The target was a DUF1257 domain-containing protein from Planctomycetia, or possibly one domain of it.

Target sequence: MSHIVTIKTEVRDVEALGLACRRLKLGEPVHETVPLFSGEVSGYAVRLPDWRYPVVFDVDQGQVRYDNFEGRWGEPTHLNRLLQSYCVEKSSHSQCTPCNGFN

Starting binder sequence: DESNAELFEKKSSSGFSANFLQNFYYTLEQRNQNYKQYVQEIKKSKDKDTKKEIKSFKTSIKENKDMQKVIKKLLKKLKKKQ

A model of the two together, with the target as the first chain:
Amino acid sequence: MSHIVTIKTEVRDVEALGLACRRLKLGEPVHETVPLFSGEVSGYAVRLPDWRYPVVFDVDQGQVRYDNFEGRWGEPTHLNRLLQSYCVEKSSHSQCTPCNGFN
Amino acid sequence: DESNAELFEKKSSSGFSANFLQNFYYTLEQRNQNYKQYVQEIKKSKDKDTKKEIKSFKTSIKENKDMQKVIKKLLKKLKKKQ
């Protein structure tokens, strides 16, 4: 059975995602096909602190995917903080578009 | 290190639209509802190493609520300037 979790985040701005990652001292998001435990997923991969598998952003669909195999995915707080930081960075650039879900 | 809510509050003088603030608020509400559902599913799984993950989801819910408090403050300021 697949343990890949998909969450609607409306993360579509790769530049804002990169800035959020930089603020949180994470690696830059890289578009790749990522082998997770349950299968392969393509998108912008971000490795969170203490996560066994990266989270993968599908910016075209505004979704994030990660593997939740045996509860060893990592602490949800790190993902939640990245999602909040994305919105903060998007708003801080004085862009005309809303941070979440409005283009 | 500053929390996202503290940083957002400091940068709020840049002038956010009510639509942006309302959408941000509702996005956080949706995430918290999903986290609550995940906590219930984890409790049903009977895995013995679930307490840390449950605590982490509850911490995320609190951090989202902290951000929602900042958003509500900003929405009130916009209403007073009508």

All structures and outcomes described here were computed, not measured, with each design judged at its predicted interface.

Within the binder, changing phenylalanine 57 to tyrosine increased predicted affinity for the target. This residue, in the binder's third helix, rested against the target's Pro76 both before and after. Tyrosine kept the aromatic ring, a good partner for proline, and added a hydroxyl, but the contacts did not explain the gain. This candidate became the reference, the design on which further mutations were made and against which they were compared.

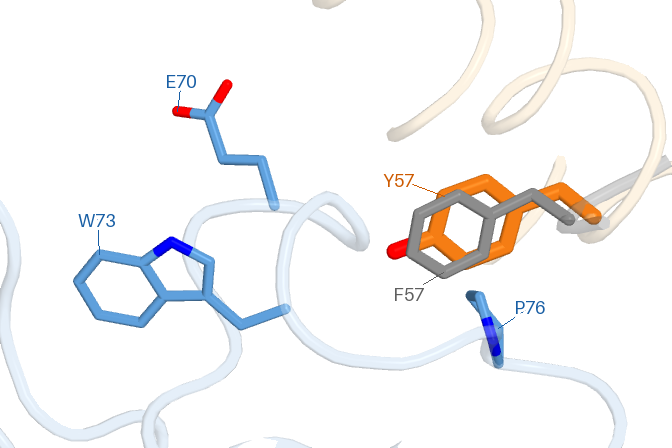
Phenylalanine 57 to tyrosine near the target's Glu70, Trp73 and Pro76, with the old side chain gray, the new one orange and target residues blue. Only one of the repeated predictions is pictured each time, with dashes for its possible hydrogen bonds; the text goes by what most predictions agree on, which may be fewer bonds.

According to the prediction, mutating arginine 31 to asparagine made the binder much worse at holding the target. From the second helix, arginine had lain against the target's Leu83, whereas asparagine only grazed Thr9, Leu83 and Cys87. The binder shifted, gaining contacts at the target's Cys87 and Val88, but its Asn4 lost contacts with Arg81, Gln84 and Ser85. Asparagine was probably too short to replace arginine's long nonpolar stem. The reference stood.

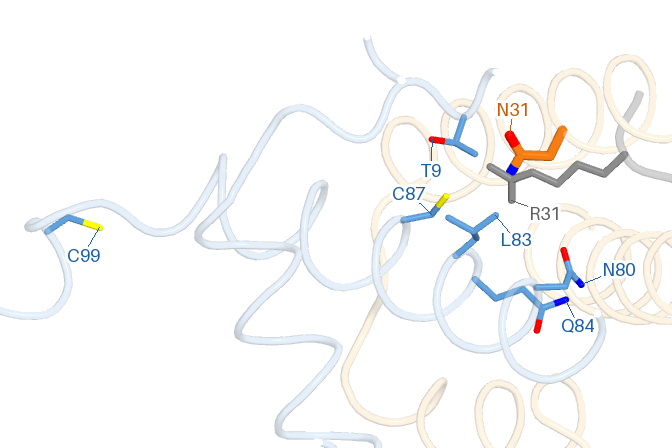
Arginine 31 to asparagine, with the target's Thr9, Leu83, Gln84 and Cys87.

With asparagine 4 changed to glycine and serine 60 to arginine, affinity was expected to fall sharply. No reliable binding arrangement emerged. Asn4, in the binder's first helix, had hydrogen bonded to the target's Gln84 and Arg81 backbone, while Ser60, in the third, had sat against the target's Asn80. Glycine removed a bonding side chain and arginine added bulk, so either could have been responsible. Neither was kept.

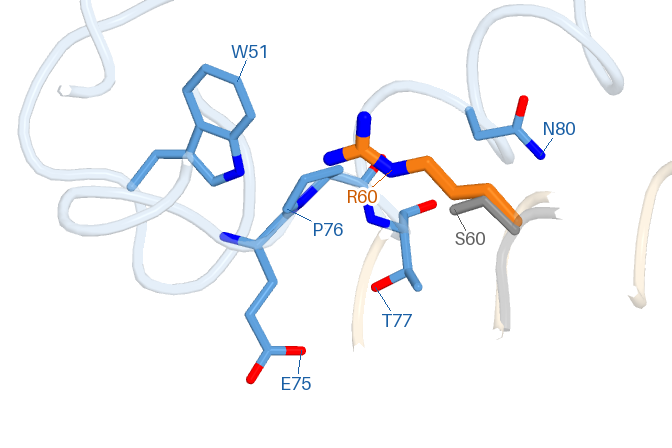
Serine 60 to arginine, laid onto the reference's pose, with the target's Pro76, Thr77 and Asn80.

Within the binder, the change of asparagine 4 to tyrosine greatly decreased predicted affinity. This mutation alone left the complex without a dependable model, and it was discarded. Besides making hydrogen bonds, asparagine had fitted against the target's Gln84 and Ser85. The site appeared to need the size and bonding geometry of a small amide, which a large ring could not reproduce.

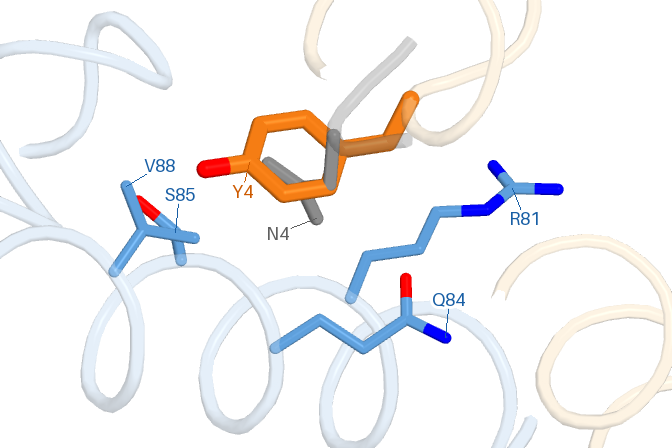
Asparagine 4 to tyrosine, with the target's Arg81, Gln84, Ser85 and Val88.

According to the prediction, arginine 31 to tryptophan with tyrosine 38 to glutamine left the binder about as good at holding the target. Tryptophan kept the contact with the target's Leu83 and added Gln84 and Cys87. Position 38, also in the second helix, stayed marginal, and the binder's Lys11 lost a salt bridge to the target's Glu89. Reach may have mattered more than positive charge at position 31, though the second mutation clouded the comparison. The reference was unchanged.

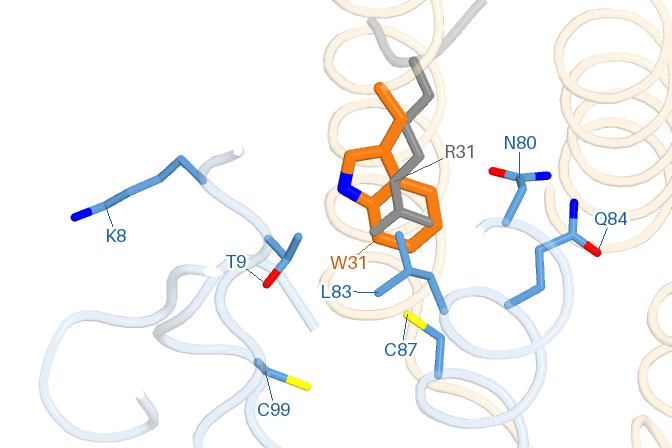
Arginine 31 to tryptophan, with the target's Leu83, Gln84 and Cys87.

When phenylalanine 24 went to serine and glutamate 63 to aspartate, affinity was expected to decrease. In the second helix, position 24 gave up the target's Cys87 and touched Phe102 instead. In the third, the shorter aspartate lost glutamate's salt bridge to the target's Arg81 and its backbone hydrogen bond to Gln84. Other binder residues also found the target's Phe102, but this apparently did not compensate, and the pair was dropped.

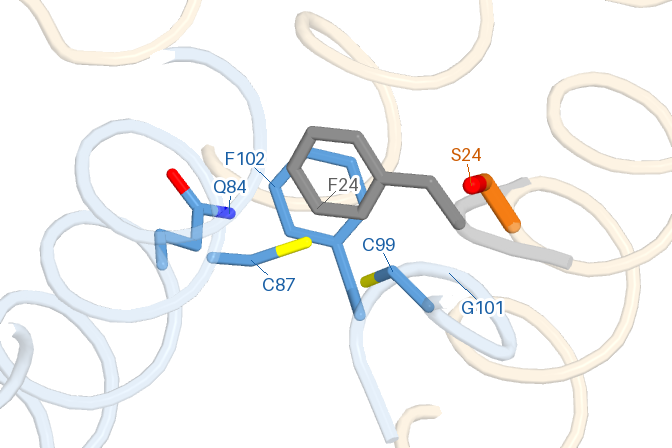
Phenylalanine 24 to serine, with the target's Gln84, Cys87 and Phe102.

Within the binder, changing tyrosine 35 to lysine decreased predicted affinity. Tyrosine, in the second helix, had both hydrogen bonded to the target's Asn80 and pressed against it. Lysine kept a hydrogen bond but lost the close packing, which suggested that the ring's flat surface contributed too. The reference kept its tyrosine.

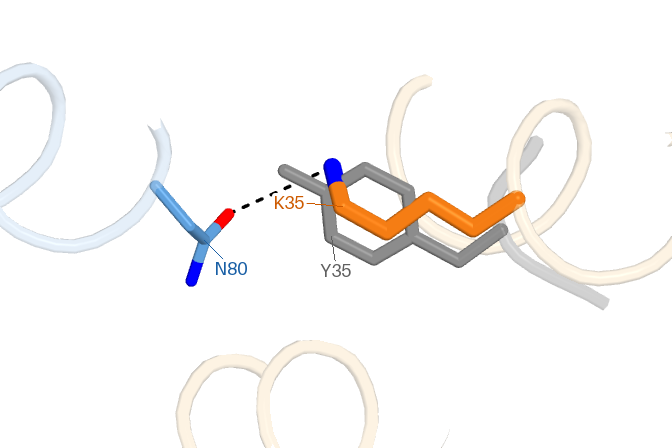
Tyrosine 35 to lysine, with the target's Asn80.

According to the prediction, asparagine 4 to threonine with serine 56 to tyrosine made the binder far worse at holding the target. The candidate could not be placed with confidence and was set aside. Ser56, in the binder's third helix, had nestled against the target's Pro76 and hydrogen bonded to the Thr77 backbone, where tyrosine may have been too large. However, the amide at position 4 was also gone, so the cause remained uncertain.

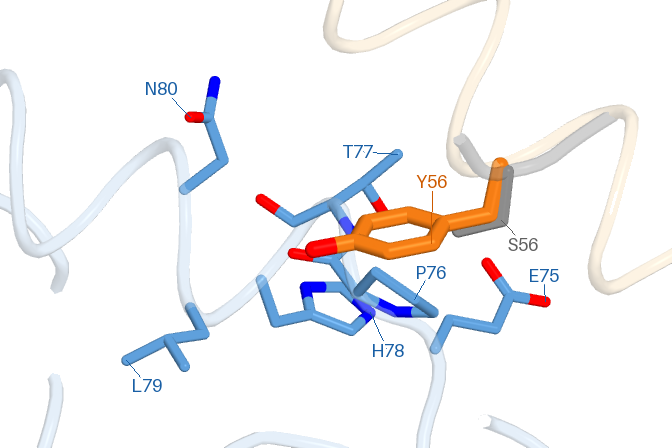
Serine 56 to tyrosine, laid onto the reference's pose, with the target's Glu75, Pro76 and Thr77.

With serine 17 changed to alanine, phenylalanine 24 to tyrosine and tyrosine 38 to phenylalanine, affinity was expected to drop steeply. The prediction gave no trustworthy complex. The binder's Ser17, in a loop, had made no lasting contact, and Tyr38 had only brushed the target's Ile7. Phe24 had lain against the target's Cys87, where a hydroxyl might have been unwelcome, but no mutation was isolated. None was retained.

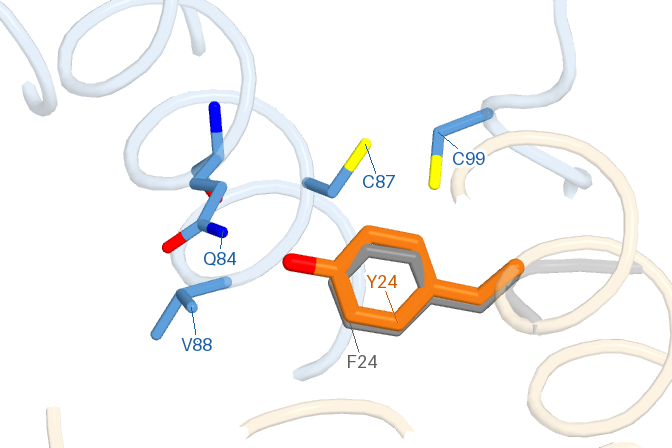
Phenylalanine 24 to tyrosine, laid onto the reference's pose, with the target's Gln84, Cys87 and Val88.

Within the binder, the change of asparagine 64 to phenylalanine greatly lowered predicted affinity. From the third helix, asparagine had hydrogen bonded to the target's Asn80 and Gln84, one turn apart on a helix. Phenylalanine's side chain could neither donate nor accept such bonds, which probably explained why no convincing binding mode remained. Asn64 stayed in the reference.

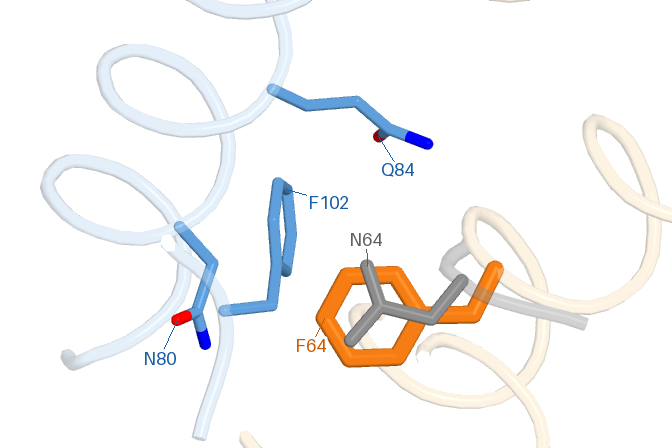
Asparagine 64 to phenylalanine, with the target's Asn80, Gln84 and Phe102.

According to the prediction, phenylalanine 20 to isoleucine, leucine 28 to phenylalanine and arginine 31 to glutamate together made the binder much worse at holding the target. All lay in the second helix. Position 20 lost the target's Ser91 and Cys99, and position 31 kept only a faint touch on Leu83, although the new ring at 28 reached Cys87. The binder moved, and its Asn4 lost the target's Arg81 backbone and Ser85. The losses seemed to outweigh the gains, and the candidate was rejected.

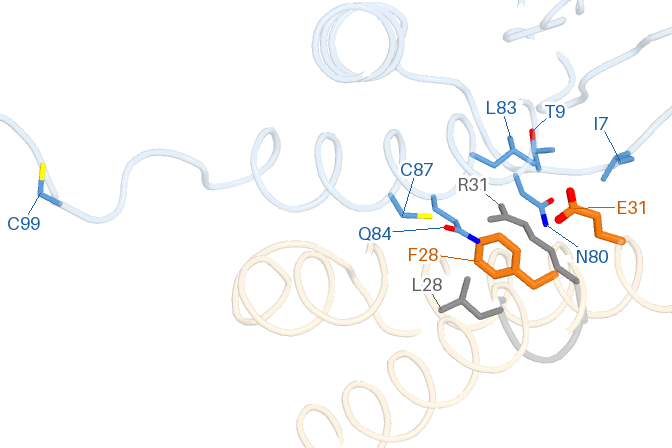
Arginine 31 to glutamate and leucine 28 to phenylalanine, with the target's Ile7, Asn80, Leu83 and Cys87.

After phenylalanine 8 went to valine, phenylalanine 24 to histidine and glutamate 63 to histidine, affinity was expected to be far lower. No bound arrangement was credible. The binder's Phe8, in the first helix, and Phe24 had covered the target's Val88 and Cys87, and Glu63 had paired with the target's Arg81. Losing nonpolar surface and a charge partner together plausibly did the damage, so the reference remained.

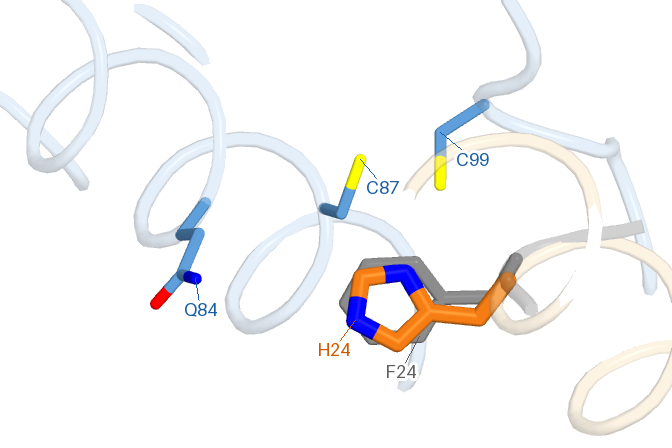
Phenylalanine 24 to histidine, laid onto the reference's pose, with the target's Gln84, Cys87 and Cys99.

Within the binder, changing leucine 7 to asparagine and isoleucine 42 to methionine sharply decreased predicted affinity. The binder's position on the target became uncertain, and both mutations were dropped. Leu7, in the first helix, had leaned on the target's Arg23 and Val88, while Ile42, in the second, had scarcely met the target's Glu70. A polar amide facing valine was the likelier culprit, though it was not tested alone.

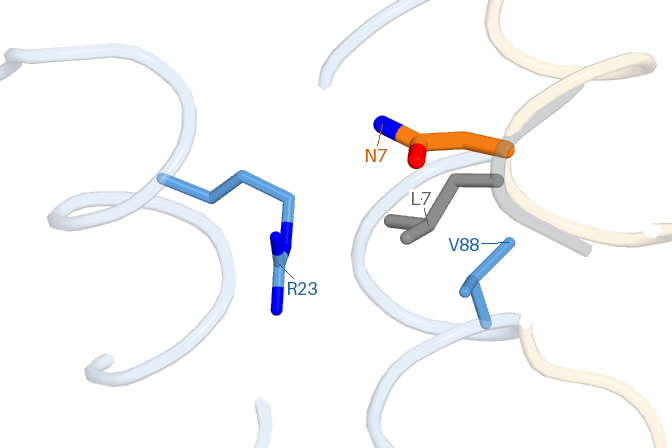
Leucine 7 to asparagine, laid onto the reference's pose, with the target's Arg23 and Val88.

According to the prediction, lysine 11 to tyrosine made the binder far worse at holding the target. This first-helix lysine had sat near the like charge of the target's Arg23, but it had also touched Val88, formed a salt bridge with Glu89 and hydrogen bonded to Ser92. Tyrosine yielded no reliable complex and was not kept. Lysine's flexible, charged side chain apparently offered more than the repulsion cost.

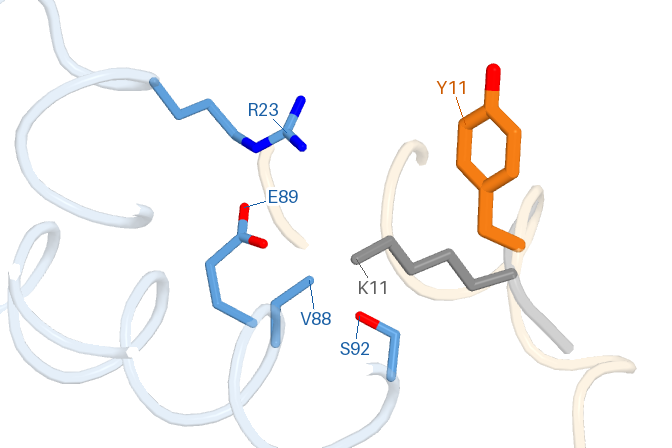
Lysine 11 to tyrosine, laid onto the reference's pose, with the target's Arg23, Val88, Glu89 and Ser92.

With serine 13 changed to lysine and tyrosine 38 to serine, affinity was expected to increase. Position 13, in a binder loop, made no stable contact in either form, and position 38 traded a glancing contact with the target's Ile7 for one with Glu70. Elsewhere, the binder's Met67 settled against the target's Gln84. These modest differences did not clearly explain the gain. Both mutations were carried forward with Tyr57 as the new reference.

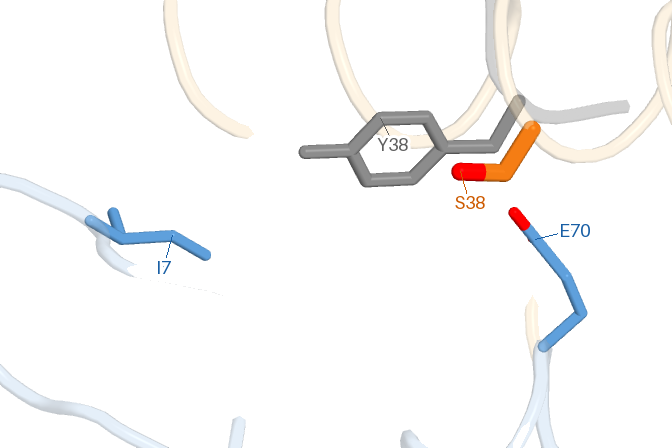
Tyrosine 38 to serine, with the target's Ile7 and Glu70.

Within the binder, changing phenylalanine 20 to tyrosine and glutamate 63 to leucine greatly decreased predicted affinity. The ring at 20 kept the target's Cys99 but exchanged Ser91 and Phe102 for Pro98. Leucine preserved the backbone hydrogen bond to the target's Gln84 but, being uncharged, lost the salt bridge to Arg81. The binder's Asn4 also lost its bond to Gln84. A new salt bridge from binder Arg31 to target Glu10 evidently did not suffice, and the reference stood.

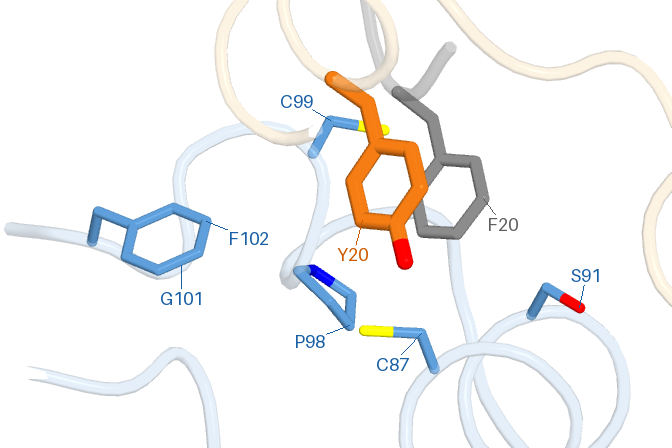
Phenylalanine 20 to tyrosine, with the target's Ser91, Pro98, Cys99 and Phe102.

According to the prediction, leucine 28 to phenylalanine, serine 38 to tyrosine and serine 60 to alanine made the binder worse at holding the target. The new rings found partners, Phe28 at the target's Leu83, Gln84 and Cys87, and Tyr38 at Glu70. Alanine, however, loosened the contact with the target's Asn80, and the binder slid, taking its Phe20 off the target's Ser91 and Cys99. Added local packing was thus no guarantee of a better overall fit. The candidate was dropped.

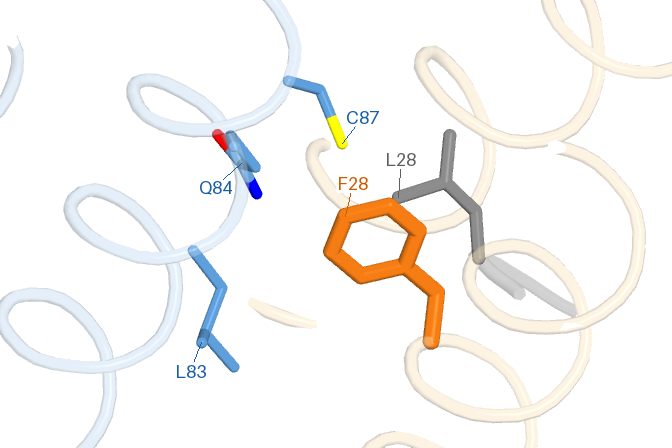
Leucine 28 to phenylalanine, with the target's Leu83, Gln84 and Cys87.

When asparagine 23 went to serine and tyrosine 57 to glutamine, affinity was expected to decline. Asn23, in the binder's second helix, had rested on the target's Phe102, whereas serine only skimmed Asn100. Glutamine hardly reached the target's Pro76, which both aromatic residues at 57 had covered. Either loss could have accounted for the result, and neither mutation was adopted.

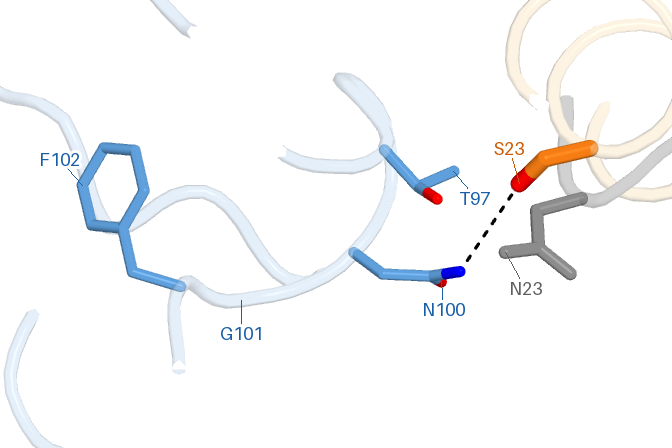
Asparagine 23 to serine, with the target's Asn100 and Phe102.

Within the binder, changing phenylalanine 8 to leucine, phenylalanine 24 to tryptophan and methionine 67 to phenylalanine increased predicted affinity. Leucine kept the contact with the target's Val88. Tryptophan left the target's Phe102 and spread over Glu10, Val11, Leu83, Tyr86 and Cys87, while Phe67, in the third helix, extended from the target's Gln84 to Cys87 and Val88. The binder repositioned, losing some contacts, but its Lys13 gained a backbone hydrogen bond with the target's Ser91. Broader nonpolar coverage probably helped, though no single mutation could be credited. All three were kept.

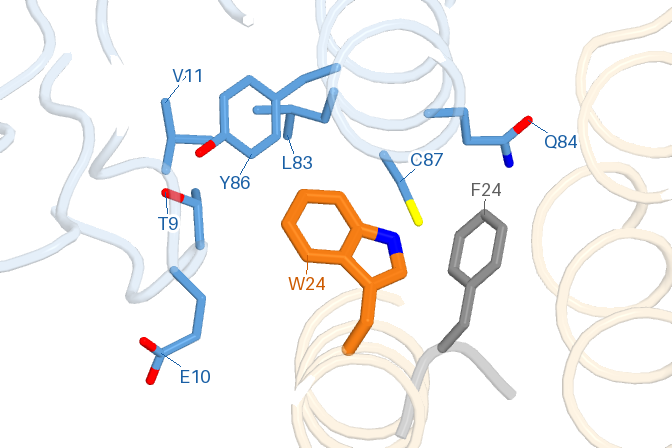
Phenylalanine 24 to tryptophan, with the target's Glu10, Val11, Leu83, Tyr86 and Cys87.

That candidate was the best overall, combining Leu8, Lys13, Trp24, Ser38, Tyr57 and Phe67. Its interface was modelled with confidence, and its predicted binding was far better than that of the starting design.

Final binder sequence: DESNAELLEKKSKSGFSANFLQNWYYTLEQRNQNYKQSVQEIKKSKDKDTKKEIKSYKTSIKENKDFQKVIKKLLKKLKKKQ

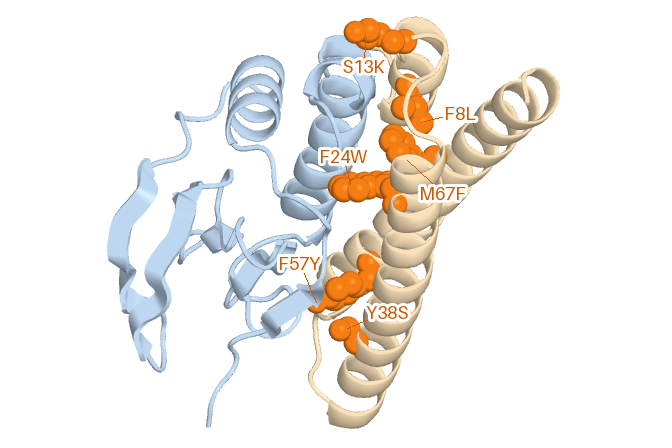
The whole final complex, with the target pale blue, the binder pale orange and the side chains that differ from the start shown as orange spheres.

The predictions favored a binder that matched both the polar and nonpolar parts of the target helix running from Pro76 to His93. The target's Asn80, Arg81 and Gln84 suited precise polar partners: small amides at binder positions 4 and 64, tyrosine at 35 and, on less direct evidence, glutamate at 63. The target's Leu83, Tyr86, Cys87 and Val88 suited nonpolar cover, supplied by the binder's Leu7, Leu8, Trp24 and Phe67, with a far-reaching side chain at 31. Near the target's Pro76, the preference was for tyrosine at binder position 57, which in the final model also hydrogen bonded to the target's Gly71 backbone, with serines retained at 56 and 60.

The clearest changes to avoid, each computed alone, were tyrosine at binder positions 4 or 11, phenylalanine at 64, asparagine at 31 and lysine at 35. Serine, histidine or tyrosine at 24, and replacements at 20 or 63, appeared only in unsuccessful combinations and so carried weaker warnings. Overall, the predictions favored broader cover of the target's nonpolar patch while keeping the binder's polar partners for Asn80, Arg81 and Gln84 in place.